A surface crowded with arginine and lysine poses a chemical problem for a binder, which must accommodate the positive charges while also covering the nonpolar side chains that lie among them. The site considered here, on a CRM domain-containing protein from Pyrodictiaceae, presented such a mixture.

Target sequence: MRVDLKRLKEIVQQGPADVIIGKNGLSEGVIREIDRRLKEKGVIKVKALRSAIAVTGLDRKTLARRVAELVNARLLDVRGRTFVLFRYEDYVRAHGGGETPNSGYKARGVSGGERAGRRWSQRLRYPRTS

The starting design was a three-helix minibinder of 67 residues: EDEFDEDFEDFKDYVDMKYDQAGGRLSREELEQIKREFFRENGYDDRDRRRSTLLRLFRRYIREMFA

None of these binders was made or assayed, so every structure and outcome is a prediction. Each candidate carried two edits to the binder and was compared with the baseline, the best design up to that point.

The first candidate combined D16→L and Y19→I in helix 1. D16 had rested against target R119 and hydrogen-bonded to W120 and S121, while Y19 lay against target R118, R119 and W120. The pair was far inferior by the score, and no reliable binding pose emerged. Leucine cannot make the side-chain hydrogen bonds of aspartate, a plausible cause, although the loss of the tyrosine may also have mattered.

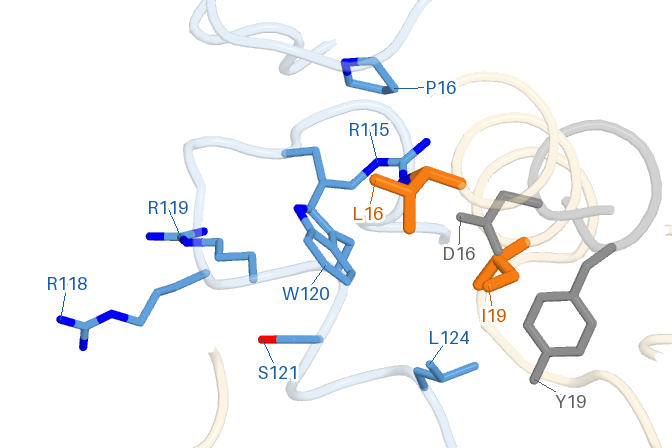
D16→L and Y19→I near target R118, R119, W120 and S121, with old side chains gray, new ones orange and target residues blue. These views use one predicted model apiece and draw its polar contacts as dashes; the text counts only contacts that most of the models share.

In helix 2, F39→L changed a residue with no lasting target contact, and R40→D one that grazed target K23. This candidate was superior by the score and became the baseline. Contacts at both positions stayed the same, but binder Y44 gained a hydrogen bond to target R50. An acid in place of arginine probably suited the nearby lysine, though the two edits were not tried separately.

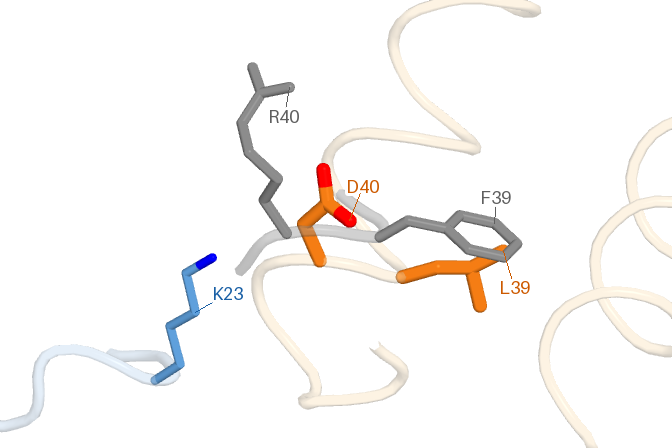
R40→D and F39→L with target K23.

D5→E altered a helix 1 residue outside the interface, while M65→R replaced a helix 3 methionine lying on target W120 and L124. The result was inferior by the score. Neither new residue held a contact, the binder shifted, and its V15 left target W120. Arginine was presumably a poor match for a nonpolar patch surrounded by positive charge.

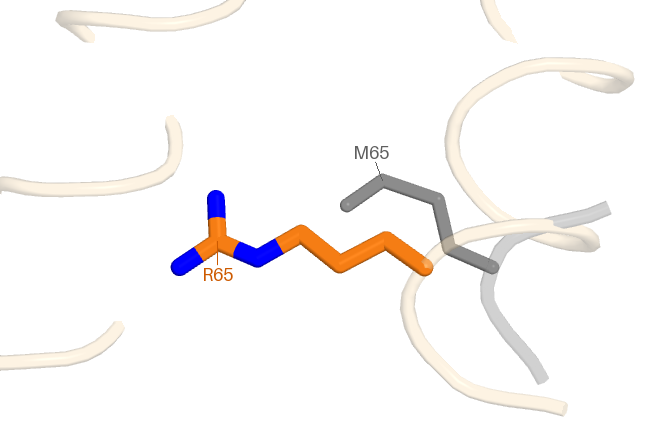
M65→R, with the earlier binder superimposed on the candidate's pose.

Next came E6→L and L31→M. E6, in helix 1, had touched target R50 and formed a salt bridge with R81, and L31, in helix 2, had met target W120. By the score this candidate was far inferior, and it could not be placed with confidence. Removing an acid from between two arginines may explain part of the loss.

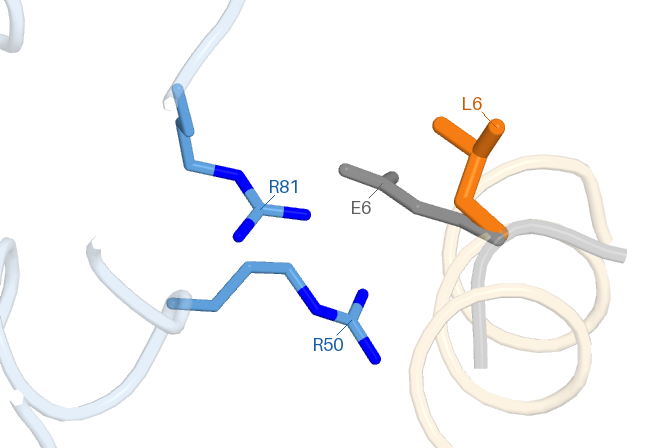
E6→L, superimposed on the earlier pose, with target R50 and R81.

Y19→Q removed the ring beside target R118, R119 and W120, and E41→N changed a helix 2 residue whose backbone hydrogen-bonded to target K23 and S51. The combination proved inferior by the score. N41 kept those bonds and added contact with target L49, but Q19 found no steady partner and the pose moved. The missing ring seemed the likelier cause.

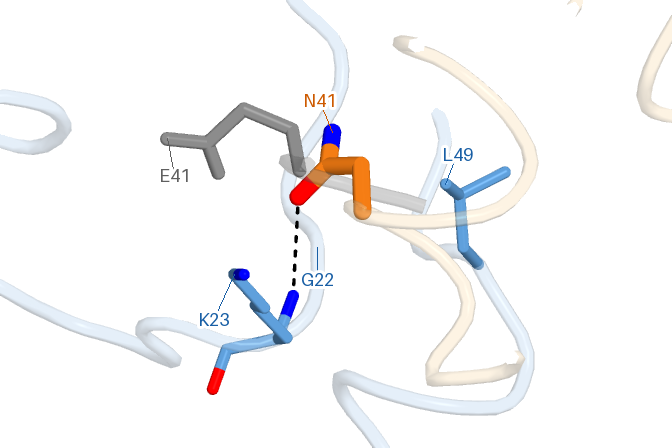
E41→N beside target G22, K23 and L49.

Two helix 1 edits preserved charge. E6→D shortened the acid at target R50 and R81, and D20→E lengthened the one against target P16. They were inferior by the score. E20 still met the proline, whereas D6 only brushed target R50 and no longer bridged to R81, suggesting that reach mattered as well as charge.

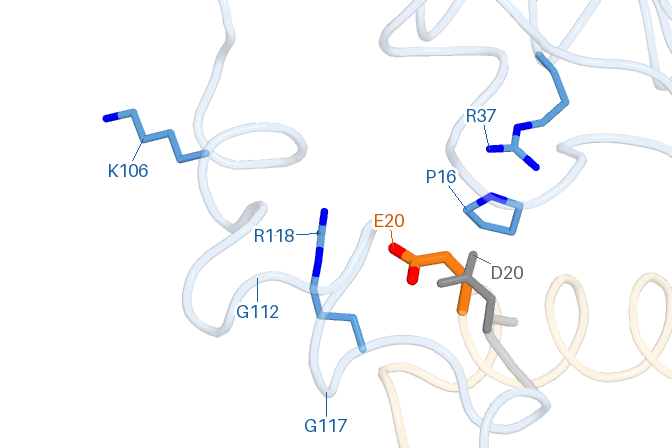
D20→E with target P16, R37 and R118.

D13→P replaced a helix 1 acid paired with target K47, and M65→F the methionine on target W120 and L124. This candidate was far inferior by the score and had no dependable pose. Proline removes both the charge and a backbone amide hydrogen, so it probably disturbed the helix. The effect of the phenylalanine could not be separated.

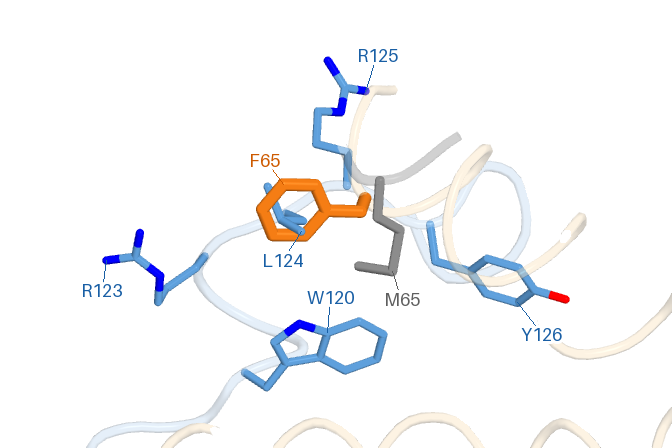
M65→F, superimposed on the earlier pose, with target W120, R123 and L124.

E9→N, at a helix 1 position without a steady partner, accompanied D20→M, next to target P16. The outcome was inferior by the score. M20 kept the proline contact and N9 grazed target K47, but the binder moved, drawing its D16 and Y19 away from target R119. Since glutamate had also appeared in an inferior pair, position 20 may have favored a short side chain.

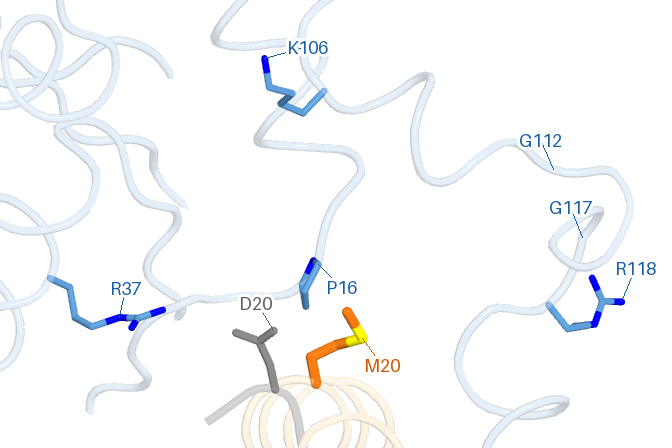
D20→M with target P16, R37 and R118.

Y14→M and Y19→M exchanged two helix 1 tyrosines, the first on target I20 and the second on target R118, R119 and W120. The methionines were inferior by the score. M14 still reached target I20, but M19 was disengaged, and in the altered pose binder D16 lost its salt bridge to target R119. A flexible chain apparently could not replace the broad ring at position 19.

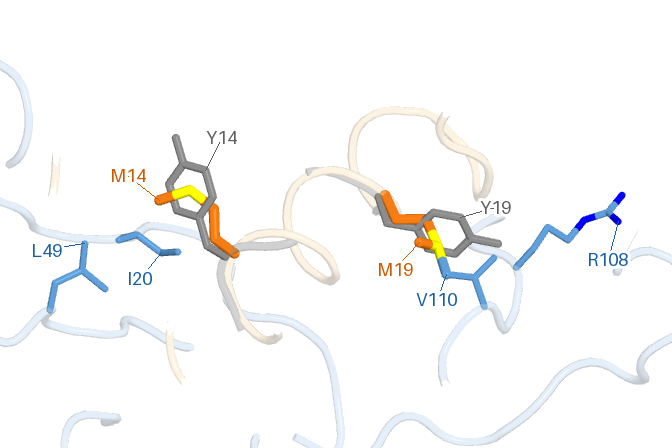
Y14→M and Y19→M with target I20, L49, R108 and V110, the earlier binder superimposed on the candidate's pose.

D7→G removed a helix 1 acid that bridged to target R50, while F38→Y added a hydroxyl to a helix 2 ring resting on target L49. Far inferior by the score, this candidate yielded no trustworthy pose. The lost charge, the weak helix propensity of glycine and a polar group beside leucine could each have contributed.

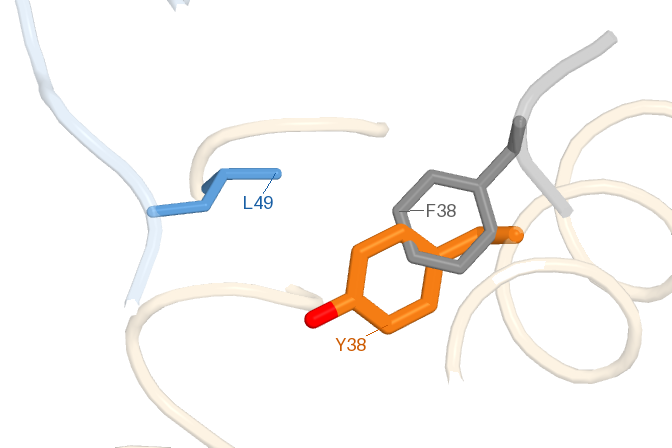
F38→Y beside target L49.

E6→D, at the contact with target R50 and R81, was then paired with G23→D, at a loop glycine that skimmed target G112. This pairing was far inferior by the score. D6 touched target R50 without bridging to R81, D23 had no stable partner, and the binder shifted, breaking the salt bridge from its D16 to target R119. Besides shortening an acid, the edits may have strained a turn that relied on glycine.

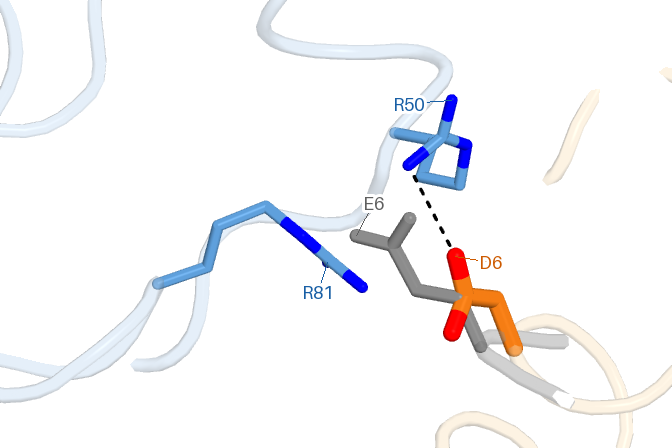
E6→D with target R50 and R81.

E9→S changed an unengaged residue, and D16→S the acid that paired with target R119 and hydrogen-bonded to W120 and S121. By the score, the serines were inferior. S9 stayed free, S16 made only glancing contact with target P16, and binder Y19 slipped off target R118 and R119. A small neutral hydroxyl probably could not sustain the network of a carboxylate.

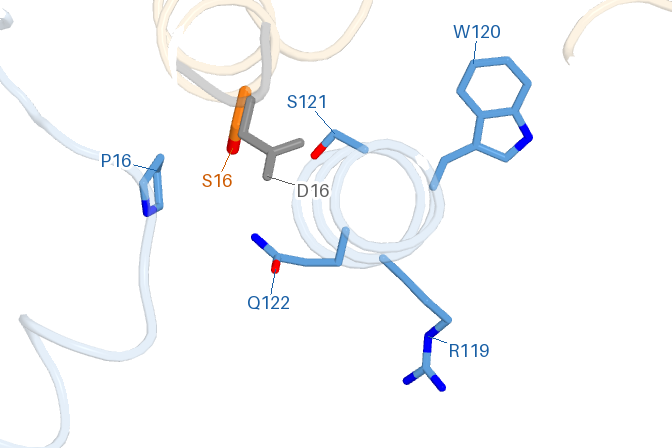
D16→S with target P16, R119, W120 and S121.

M17→I altered a helix 1 residue spread across target A17, D18, V19 and I20, and E41→R reversed a charge where the binder backbone bonded to target K23 and S51. The candidate was far inferior by the score, with its placement left uncertain. Branched isoleucine may have fitted poorly where methionine could extend, and the target lysine may have repelled the arginine.

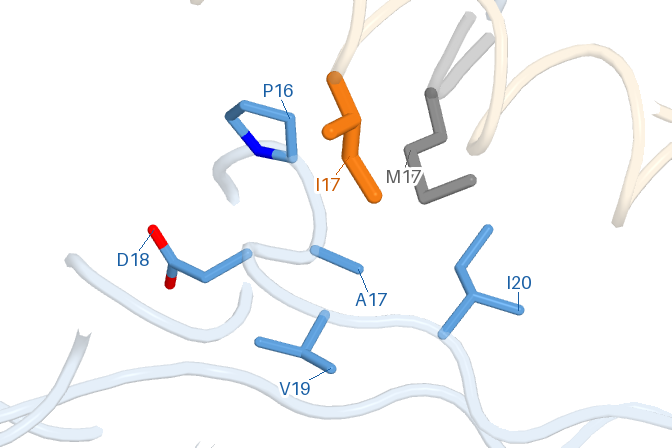
M17→I beside target A17, D18, V19 and I20.

N42→E introduced an acid at a helix 2 position touching target L49, and T53→I changed a helix 3 residue with no regular contact. The pair was superior by the score and was carried forward as the baseline. E42 retained target L49, formed a salt bridge with R50 and hydrogen-bonded to the backbone of S51. Binder D10 also gained a bridge to target R50. These contacts pointed to the glutamate, although I53, still off the interface, might have helped the fold.

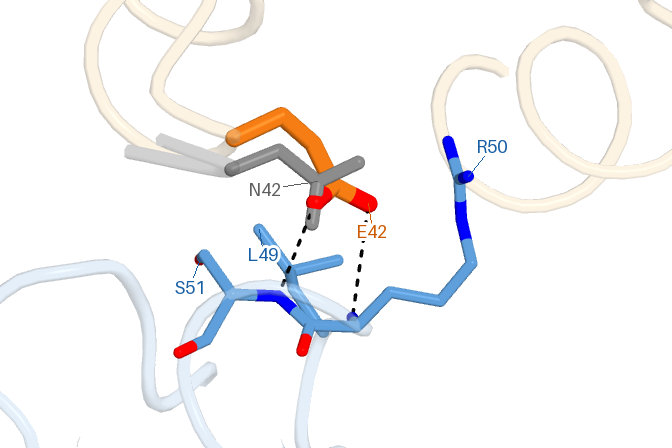
N42→E with target L49, R50 and S51.

E41→M, at the backbone bonds to target K23 and S51, came with D46→P, at a loop position clear of the target. Together they were inferior by the score. M41 preserved the bonds and added contacts with target I20 and L49, yet the salt bridges from binder D10 to target R50 and from binder D16 to target R119 disappeared. The extra nonpolar contact apparently did not repay the removal of two acids.

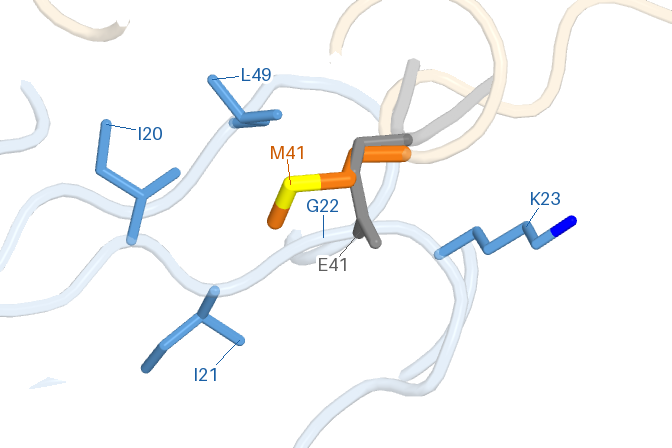
E41→M with target I20, K23 and L49.

F8→M replaced a helix 1 ring on target P127, and L31→Y the leucine on target W120. This candidate was about level with the baseline by the score and was not adopted. M8 lost its contact and Y31 only brushed target R125 and Y126. In the shifted pose, binder M65 reached target Y126 and binder F66 reached target P127, perhaps offsetting losses around W120.

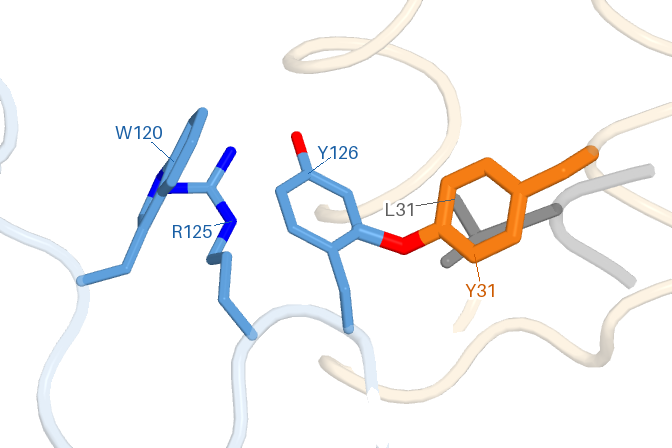
L31→Y with target W120, R125 and Y126.

F4→D changed an unengaged residue near the amino terminus, while E42→H replaced the acid that met target L49, R50 and S51. The result was far inferior by the score. D4 found no partner, H42 kept only the leucine contact, and the binder's own R50 now lay close to target R50. This supported the view that E42 helped balance the local positive charge.

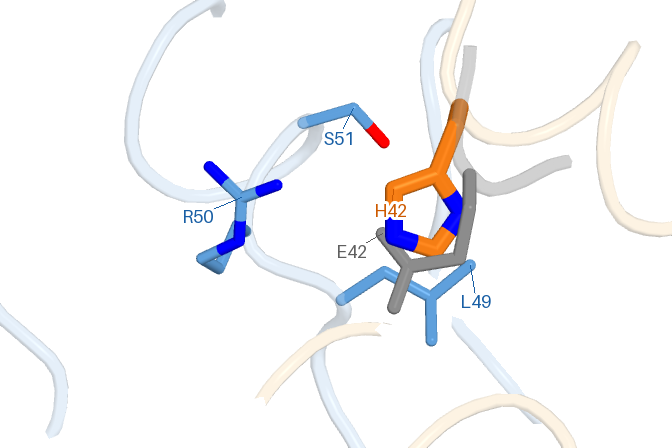
E42→H with target L49, R50 and S51.

D5→F, outside the interface, was combined with D16→P, at the acid bonded to target R119 and S121. By the score, these edits were far inferior. F5 stayed unengaged, and the new proline touched target W120 but made none of the old polar bonds, while the pose shifted. Lost hydrogen bonding and a distorted helix were both likely contributors.

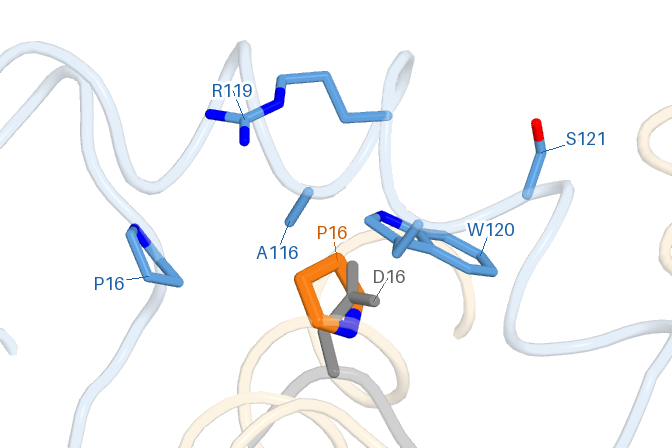
D16→P with target R119, W120 and S121.

The best design overall carried F39→L, R40→D, N42→E and T53→I. It was far superior to the start by the score, and its interface was predicted with confidence.

Final sequence: EDEFDEDFEDFKDYVDMKYDQAGGRLSREELEQIKREFLDEEGYDDRDRRRSILLRLFRRYIREMFA

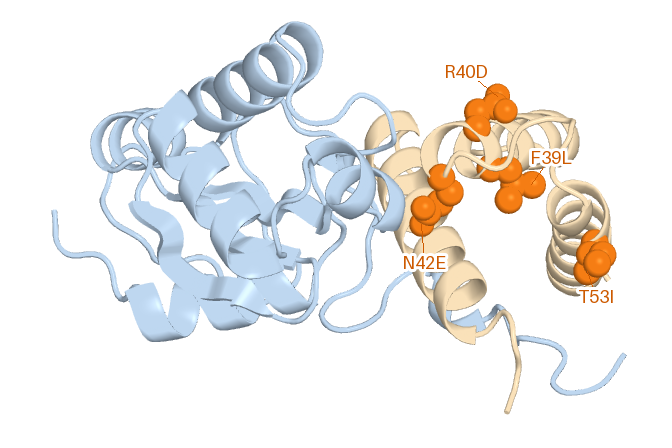
The final complex, with the target pale blue, the binder pale orange and the side chains changed from the start as orange spheres.

The predictions favored a binder that met the basic residues of this target with acids of suitable reach. Binder E6, D7, D10, D13 and E42 served target K47, R50 and R81, while binder D16 engaged target R119 and S121. Larger uncharged side chains covered the ground between, with binder Y14 and M17 at target I20, binder F38 at target L49, and binder V15, Y19, L31 and M65 around target W120. Position 41 bonded through its backbone, though no replacement for its glutamate appeared in a superior candidate.

Because edits came in pairs, the preferences at single positions remained inferences. The modelled results leaned toward glutamate at 6 and 42, aspartate at 16 and 20, and an aromatic ring at 19. They weighed against removing interface acids, placing arginine close to the basic surface, and putting proline or glycine into helix 1.